# Designing a minibinder against SUMO

The target is a small ubiquitin-related modifier (SUMO) from Pentapetalae, a group of flowering plants. The site considered here spans part of its β-sheet, a neighboring helix and nearby loops.

Target sequence: MSGLTNQEEDKKPADQSAHINLKVKGQDGNEVFFRIKRSTQLKKLMNAYCDRQSVELNSIAFLFDGRRLRGEQTPDEVSLSFSLSICVK

Starting binder, 75 residues: SEVSEEEEEARAEIFYFLFLRAGGKSVEAFERAYRRARPILRRNRLRPADGDIPIFDPSRSALRELRRIIREARQ

Every effect rests on how a predicted interface is rated, so structures and outcomes alike are computed, not measured. Each mutant is compared with the parent, the best design so far, from which it is made.

## L18F and R67E

Problem: What follows from L18F in the binder's first helix and R67E in its third?

Solution: The mutant is predicted to bind more weakly and is dropped. Neither it nor the starting design settles into a reliable pose, so contacts cannot explain why.

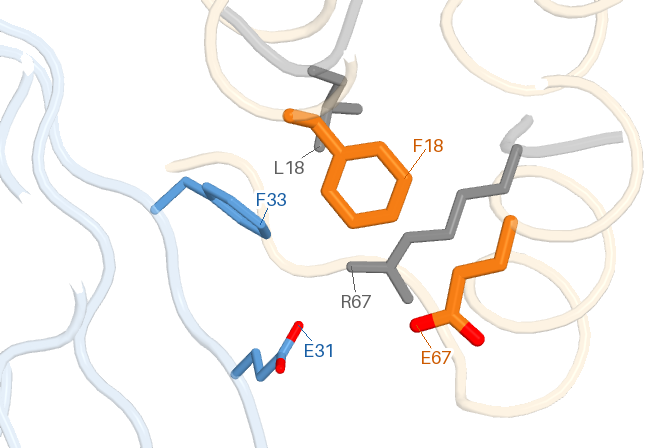
L18F and R67E near target E31 and F33, with old side chains gray, new ones orange and target residues blue. The close-ups each come from a single predicted structure, whose polar contacts are dashed; a bond that most other predictions lack is treated as absent in the text.

## I53E and P54Y

Problem: What do I53E and P54Y do in the binder's second strand?

Solution: They are predicted to stabilize the complex, and this mutant becomes the parent. A credible pose appears, with binder E53 against target I36 and binder Y54 forming a backbone hydrogen bond with target R35. Proline lacks a backbone NH, so replacing it may help the strands pair, although the two mutations share the credit.

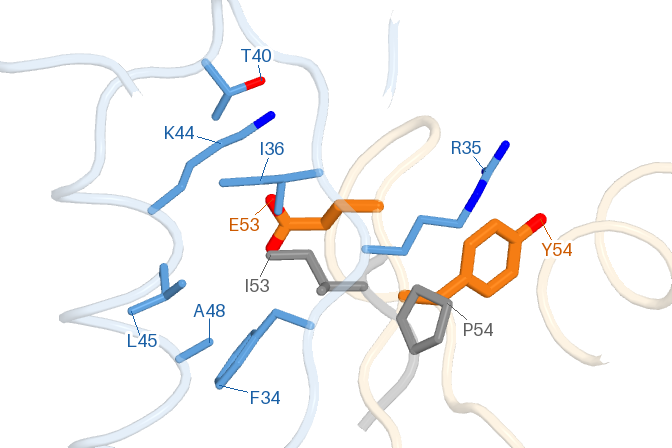
I53E and P54Y with target residues including R35 and I36.

## L18I

Problem: Does swapping isomers with L18I in the first helix matter?

Solution: L18I is predicted to improve binding and is carried forward. Both side chains rest on target F33, and binder E53 gains contact with target T40. Isoleucine's branching may fit the ring better, though the contacts do not establish this.

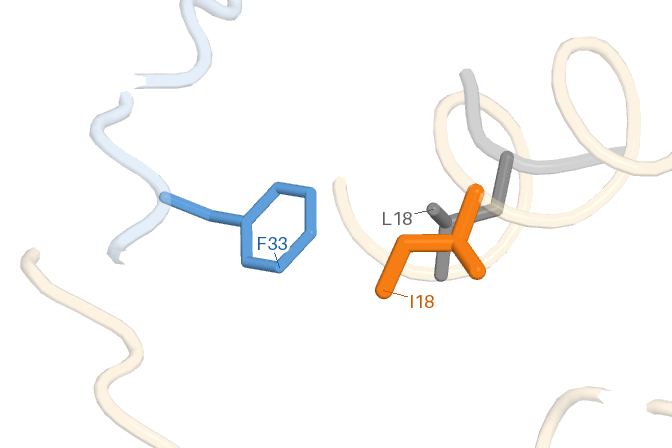
L18I beside target F33.

## E9R and I55M

Problem: How do E9R in the first helix and I55M in the second strand fare?

Solution: A much stronger binder is expected, and it becomes the parent. Binder M55 keeps isoleucine's contacts with target F34 and R52 and adds V32, perhaps because its longer, flexible chain reaches farther. Binder E9 only grazed target R35, and R9 has no lasting contact, while binder F17 leaves target S83. Methionine is the likelier contributor, but is not tested alone.

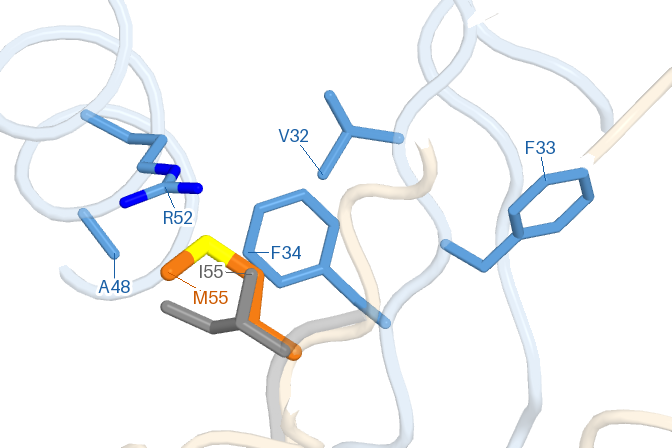
I55M with target V32, F34 and R52.

## I18A and D57Y

Problem: What about I18A in the first helix with D57Y in a loop?

Solution: The pair is predicted to destabilize the complex severely and is discarded. No dependable pose remains. In the parent, binder I18 covers target F33, while binder D57 touches target V32 and forms a salt bridge with R52. Losing either the hydrophobic bulk or the negative charge could be responsible.

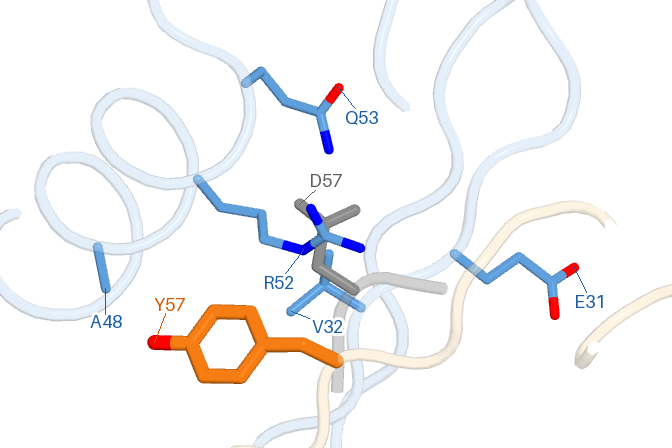
D57Y near target V32 and R52.

## F17L and Y54T

Problem: What happens with F17L in the first helix and Y54T in the second strand?

Solution: Predicted binding is greatly impaired, so the parent stays. Binder L17 keeps target N21 and F33 but trades L22 for F82. Binder T54 retains the backbone bond to target R35, yet neighboring E53 loses its packing and hydrogen bond with target K37. That loosening may outweigh new contacts from binder L20 and R21 to target F82 and S83.

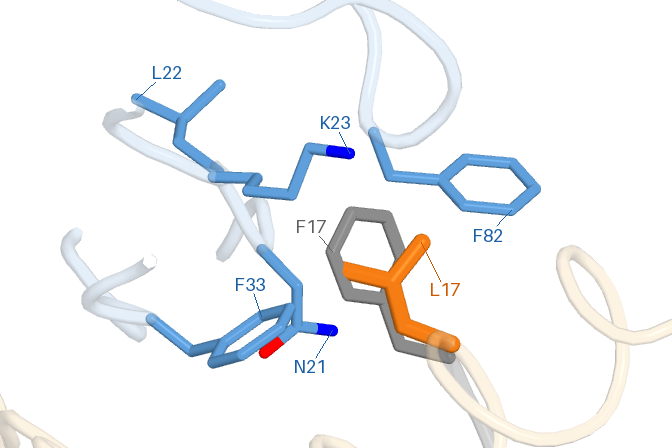
F17L among target N21, L22, F33 and F82.

## R21E and M55I

Problem: What comes of R21E in the first helix and the strand reversion M55I?

Solution: Predicted binding is essentially unchanged, and the parent remains. Binder R21 hydrogen-bonded to target S83 but sat near the like charge of K23. E21 forms a salt bridge with K23, though it approaches negative target E31. Binder I55 keeps target F34 but loses V32 and R52. Gains and losses may cancel.

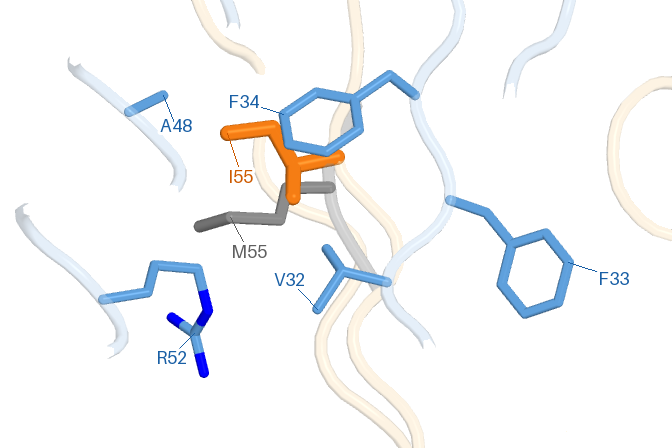
M55I with target V32, F34 and R52.

## Y54F and L63N

Problem: How does the binder respond to Y54F in the second strand and L63N in the third helix?

Solution: This mutant is expected to be a far weaker binder and is set aside. Binder F54 keeps the backbone bond to target R35 and adds packing there. Binder L63 lay against target E31 and F33, which the polar N63 hardly reaches, making this the more plausible cause.

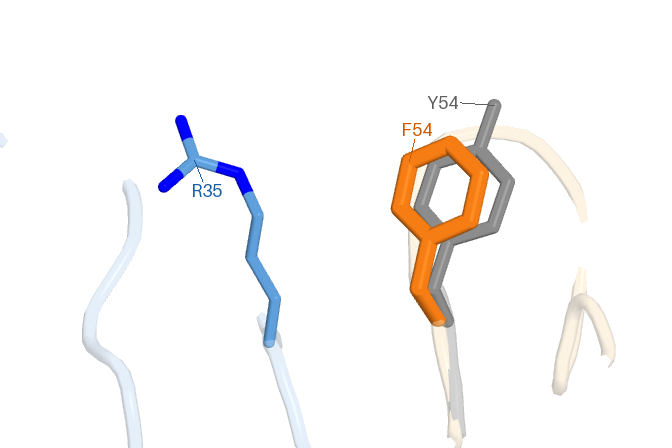
Y54F beside target R35.

## R47N and R67E

Problem: What results from R47N in the first strand and R67E in the third helix?

Solution: The mutations are predicted to impair binding and are not kept. Binder N47 escapes arginine's like-charge encounter with target R52 and only brushes K44. Binder E67 no longer sits near target K23, but forfeits the salt bridge to E31. That loss may dominate, despite a new bridge from binder E13 to target K12.

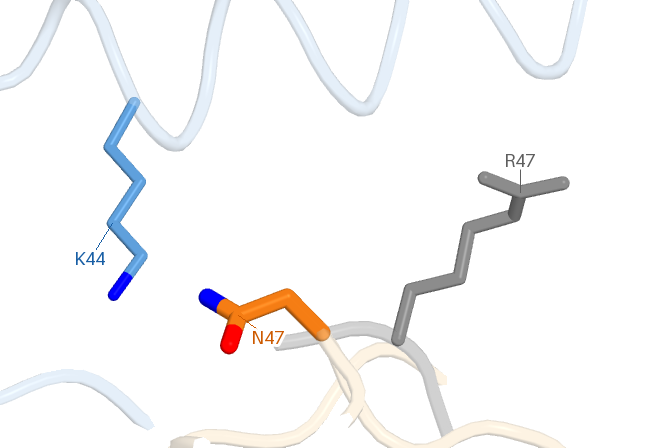
R47N near target K44, with the old binder laid onto the new pose.

## A49G and F56L

Problem: What do A49G and F56L, one in each binder strand, do?

Solution: They are predicted to destabilize the complex, so the parent stands. Binder G49 loses alanine's faint touch on target K44. Binder L56 keeps the backbone bond to target F33 but loses phenylalanine's packing there, although binder I14 gains some. Lost aromatic contact or glycine's flexibility could explain the result.

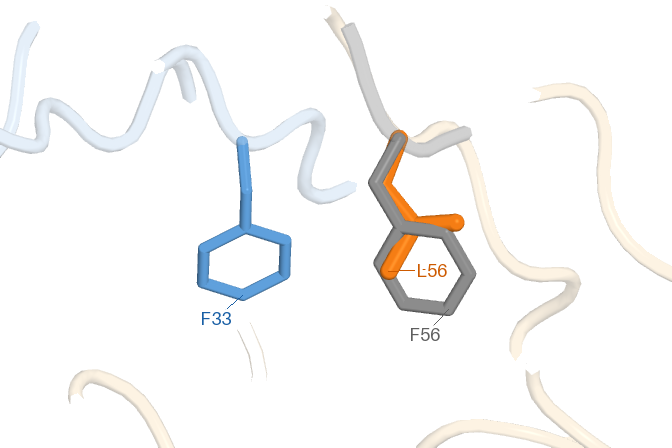
F56L beside target F33.

## F17R

Problem: What is the effect of F17R in the first helix?

Solution: A weaker binder is expected, and the mutation is dropped. Binder R17 keeps target N21 and reaches F82, but gives up L22 and F33. Since this is the only mutation, it suggests that a positive charge suits this largely hydrophobic patch poorly.

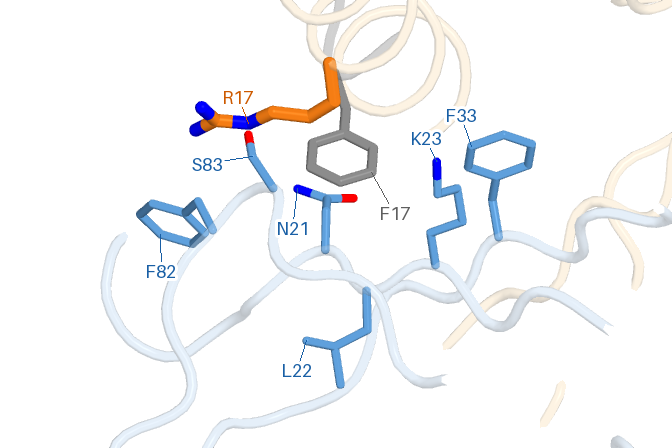
F17R among target N21, L22, F33 and F82.

## F17M and I18R

Problem: What happens when F17M and I18R alter neighbors in the first helix?

Solution: The complex is predicted to be much less stable, and the parent is retained. Binder M17 touches only target F82, abandoning N21, L22 and F33. Binder R18 exchanges packing on target F33 for a salt bridge with E31, and binder L63 also leaves F33. One bridge apparently cannot repay so much lost packing.

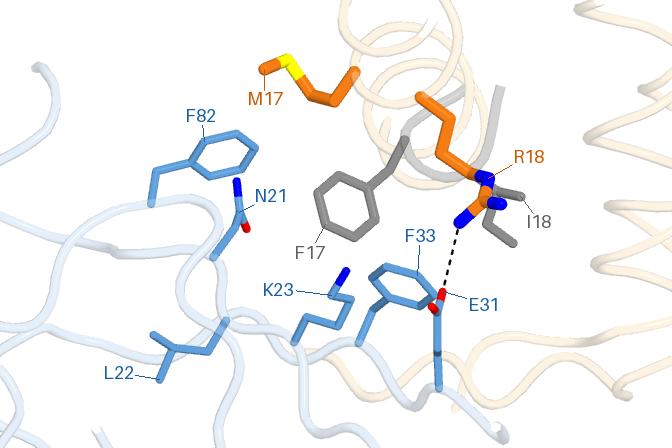
F17M and I18R near target E31, F33 and F82.

## I18Y and R21Y

Problem: How do two tyrosines, I18Y and R21Y, fare in the first helix?

Solution: They are predicted to impair binding sharply and are discarded. Binder Y18 still meets target F33. Binder Y21 replaces a hydrogen bond to target S83 with one to K23 and lies against both. These favorable-looking contacts do not explain the decline.

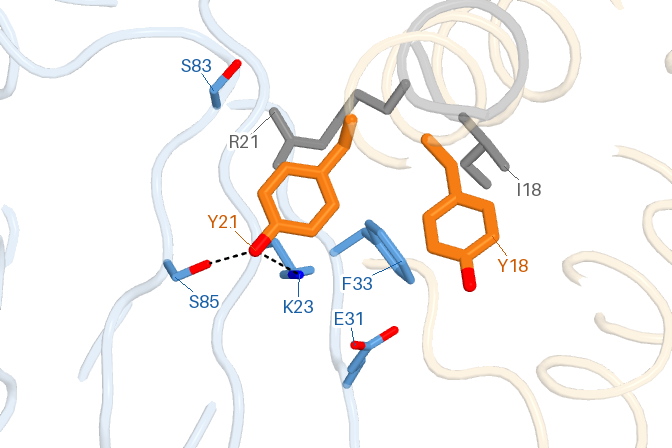
I18Y and R21Y near target K23, F33 and S83.

## F56L and R67K

Problem: What follows when the strand mutation F56L accompanies R67K in the third helix?

Solution: A much weaker binder is expected, so the parent stays. Binder K67 preserves the salt bridge to target E31 and no longer crowds K23. Binder L56 again keeps its backbone bond to target F33 but loses the packing. Both F56L mutants decline, which implicates the missing ring without isolating it.

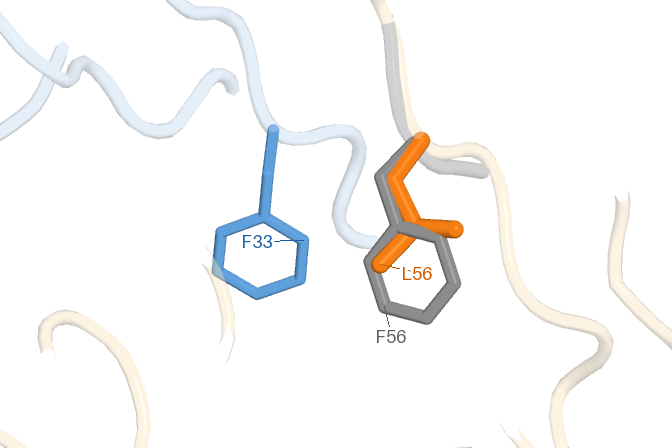
F56L next to target F33.

## F17L and N44Q

Problem: What does F17L in the first helix do alongside N44Q in a loop?

Solution: The pair is predicted to improve binding and becomes the parent. Binder L17 touches target N21 and F82, releasing L22 and F33, and neither N44 nor Q44 holds a target contact. Binder G51 replaces D52 in hydrogen-bonding to target H19, while binder E53 and R60 gain target R35 and N30, respectively. These adjustments may explain the gain. Leucine is evidently tolerated, casting suspicion on Y54T in the earlier pairing.

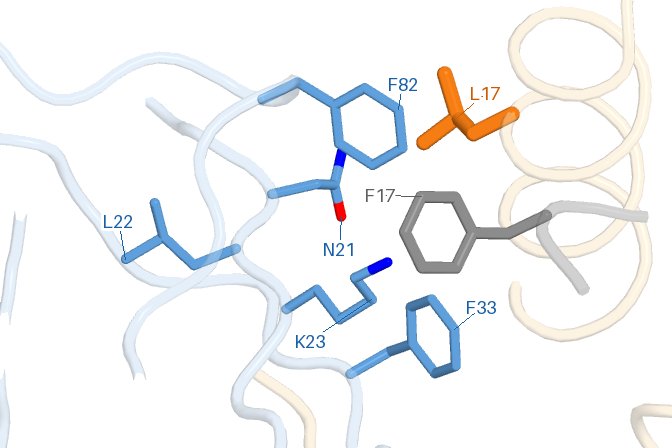
F17L near target N21, L22, F33 and F82.

## R21K and L63H

Problem: How do R21K in the first helix and L63H in the third fare?

Solution: They are predicted to destabilize the complex greatly and are dropped. Binder K21 still faces the like charge of target K23 and loses S83. Binder H63 keeps target F33 but loses E31, while binder R60 leaves target G29 and N30. As with L63N, a more polar residue may seat this helix poorly.

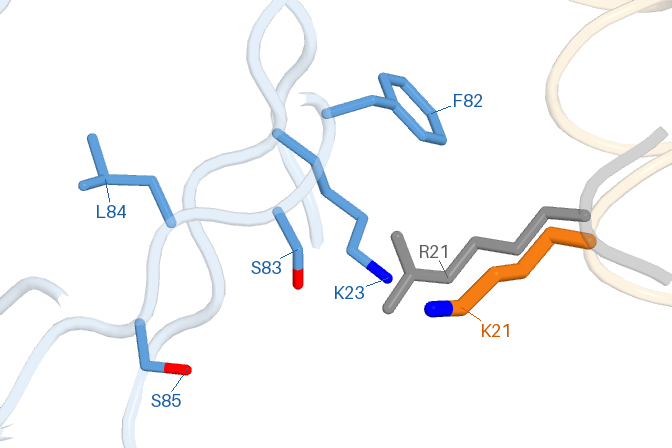
R21K near target K23 and S83.

## R21M and A49I

Problem: What comes of R21M in the first helix and A49I in the first strand?

Solution: The mutant is expected to be a stronger binder and is kept. Binder M21 gives up target S83 but lies against K23 without arginine's repulsion. Binder I49 reaches target F34, K44 and A48, where alanine had no stable contact. The pose shifts: binder D50 gains a salt bridge to target K44, while binder G51 and D52 lose hydrogen bonds to target H19 and R35. Either mutation could drive the gain.

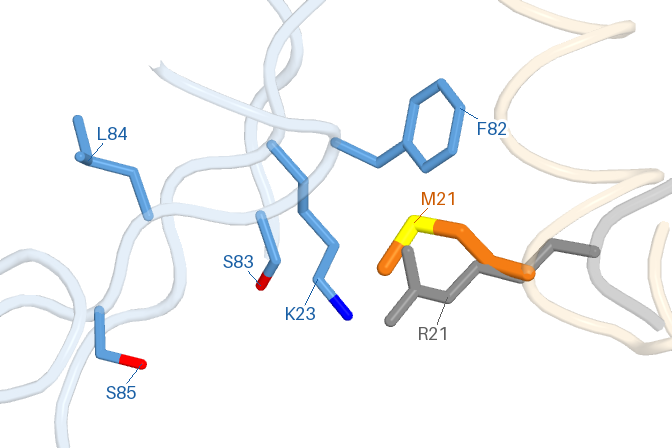
R21M near target K23 and S83.

## What this target wants

The R21M and A49I mutant is the best overall, predicted to bind far more strongly than the start, with a confidently modelled interface. It also carries E9R, F17L, L18I, N44Q, I53E, P54Y and I55M.

Final sequence: SEVSEEEERARAEIFYLIFLMAGGKSVEAFERAYRRARPILRRQRLRPIDGDEYMFDPSRSALRELRRIIREARQ

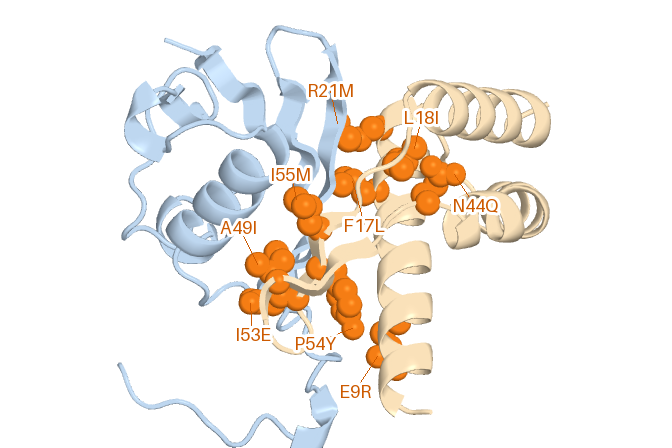
The final complex, with the target pale blue, the binder pale orange and side chains that differ from the start as orange spheres.

The predictions favor a binder strand paired with the target's sheet, through backbone bonds from binder Y54 and F56 to target R35 and F33. They favor hydrophobic side chains around target F33, supplied by binder I14, L17, I18, F56, P58 and L63. Binder I49 and M55 cover target F34 and A48, and uncharged M21 lies along target K23.

Complementary charges border this core. Binder D50 and E53 pair with target K44, binder D57 with target R52, and binder E13 with target R35. Binder R47 and R67 meet target D51 and E31, respectively.

The predictions disfavor arginine at binder position 17. Less certainly, because these mutations come in pairs, they disfavor proline or threonine at 54, loss of the ring at 56, polar residues at 63, small, aromatic or charged residues at 18, and removal of the charges that pair with target R52 and E31.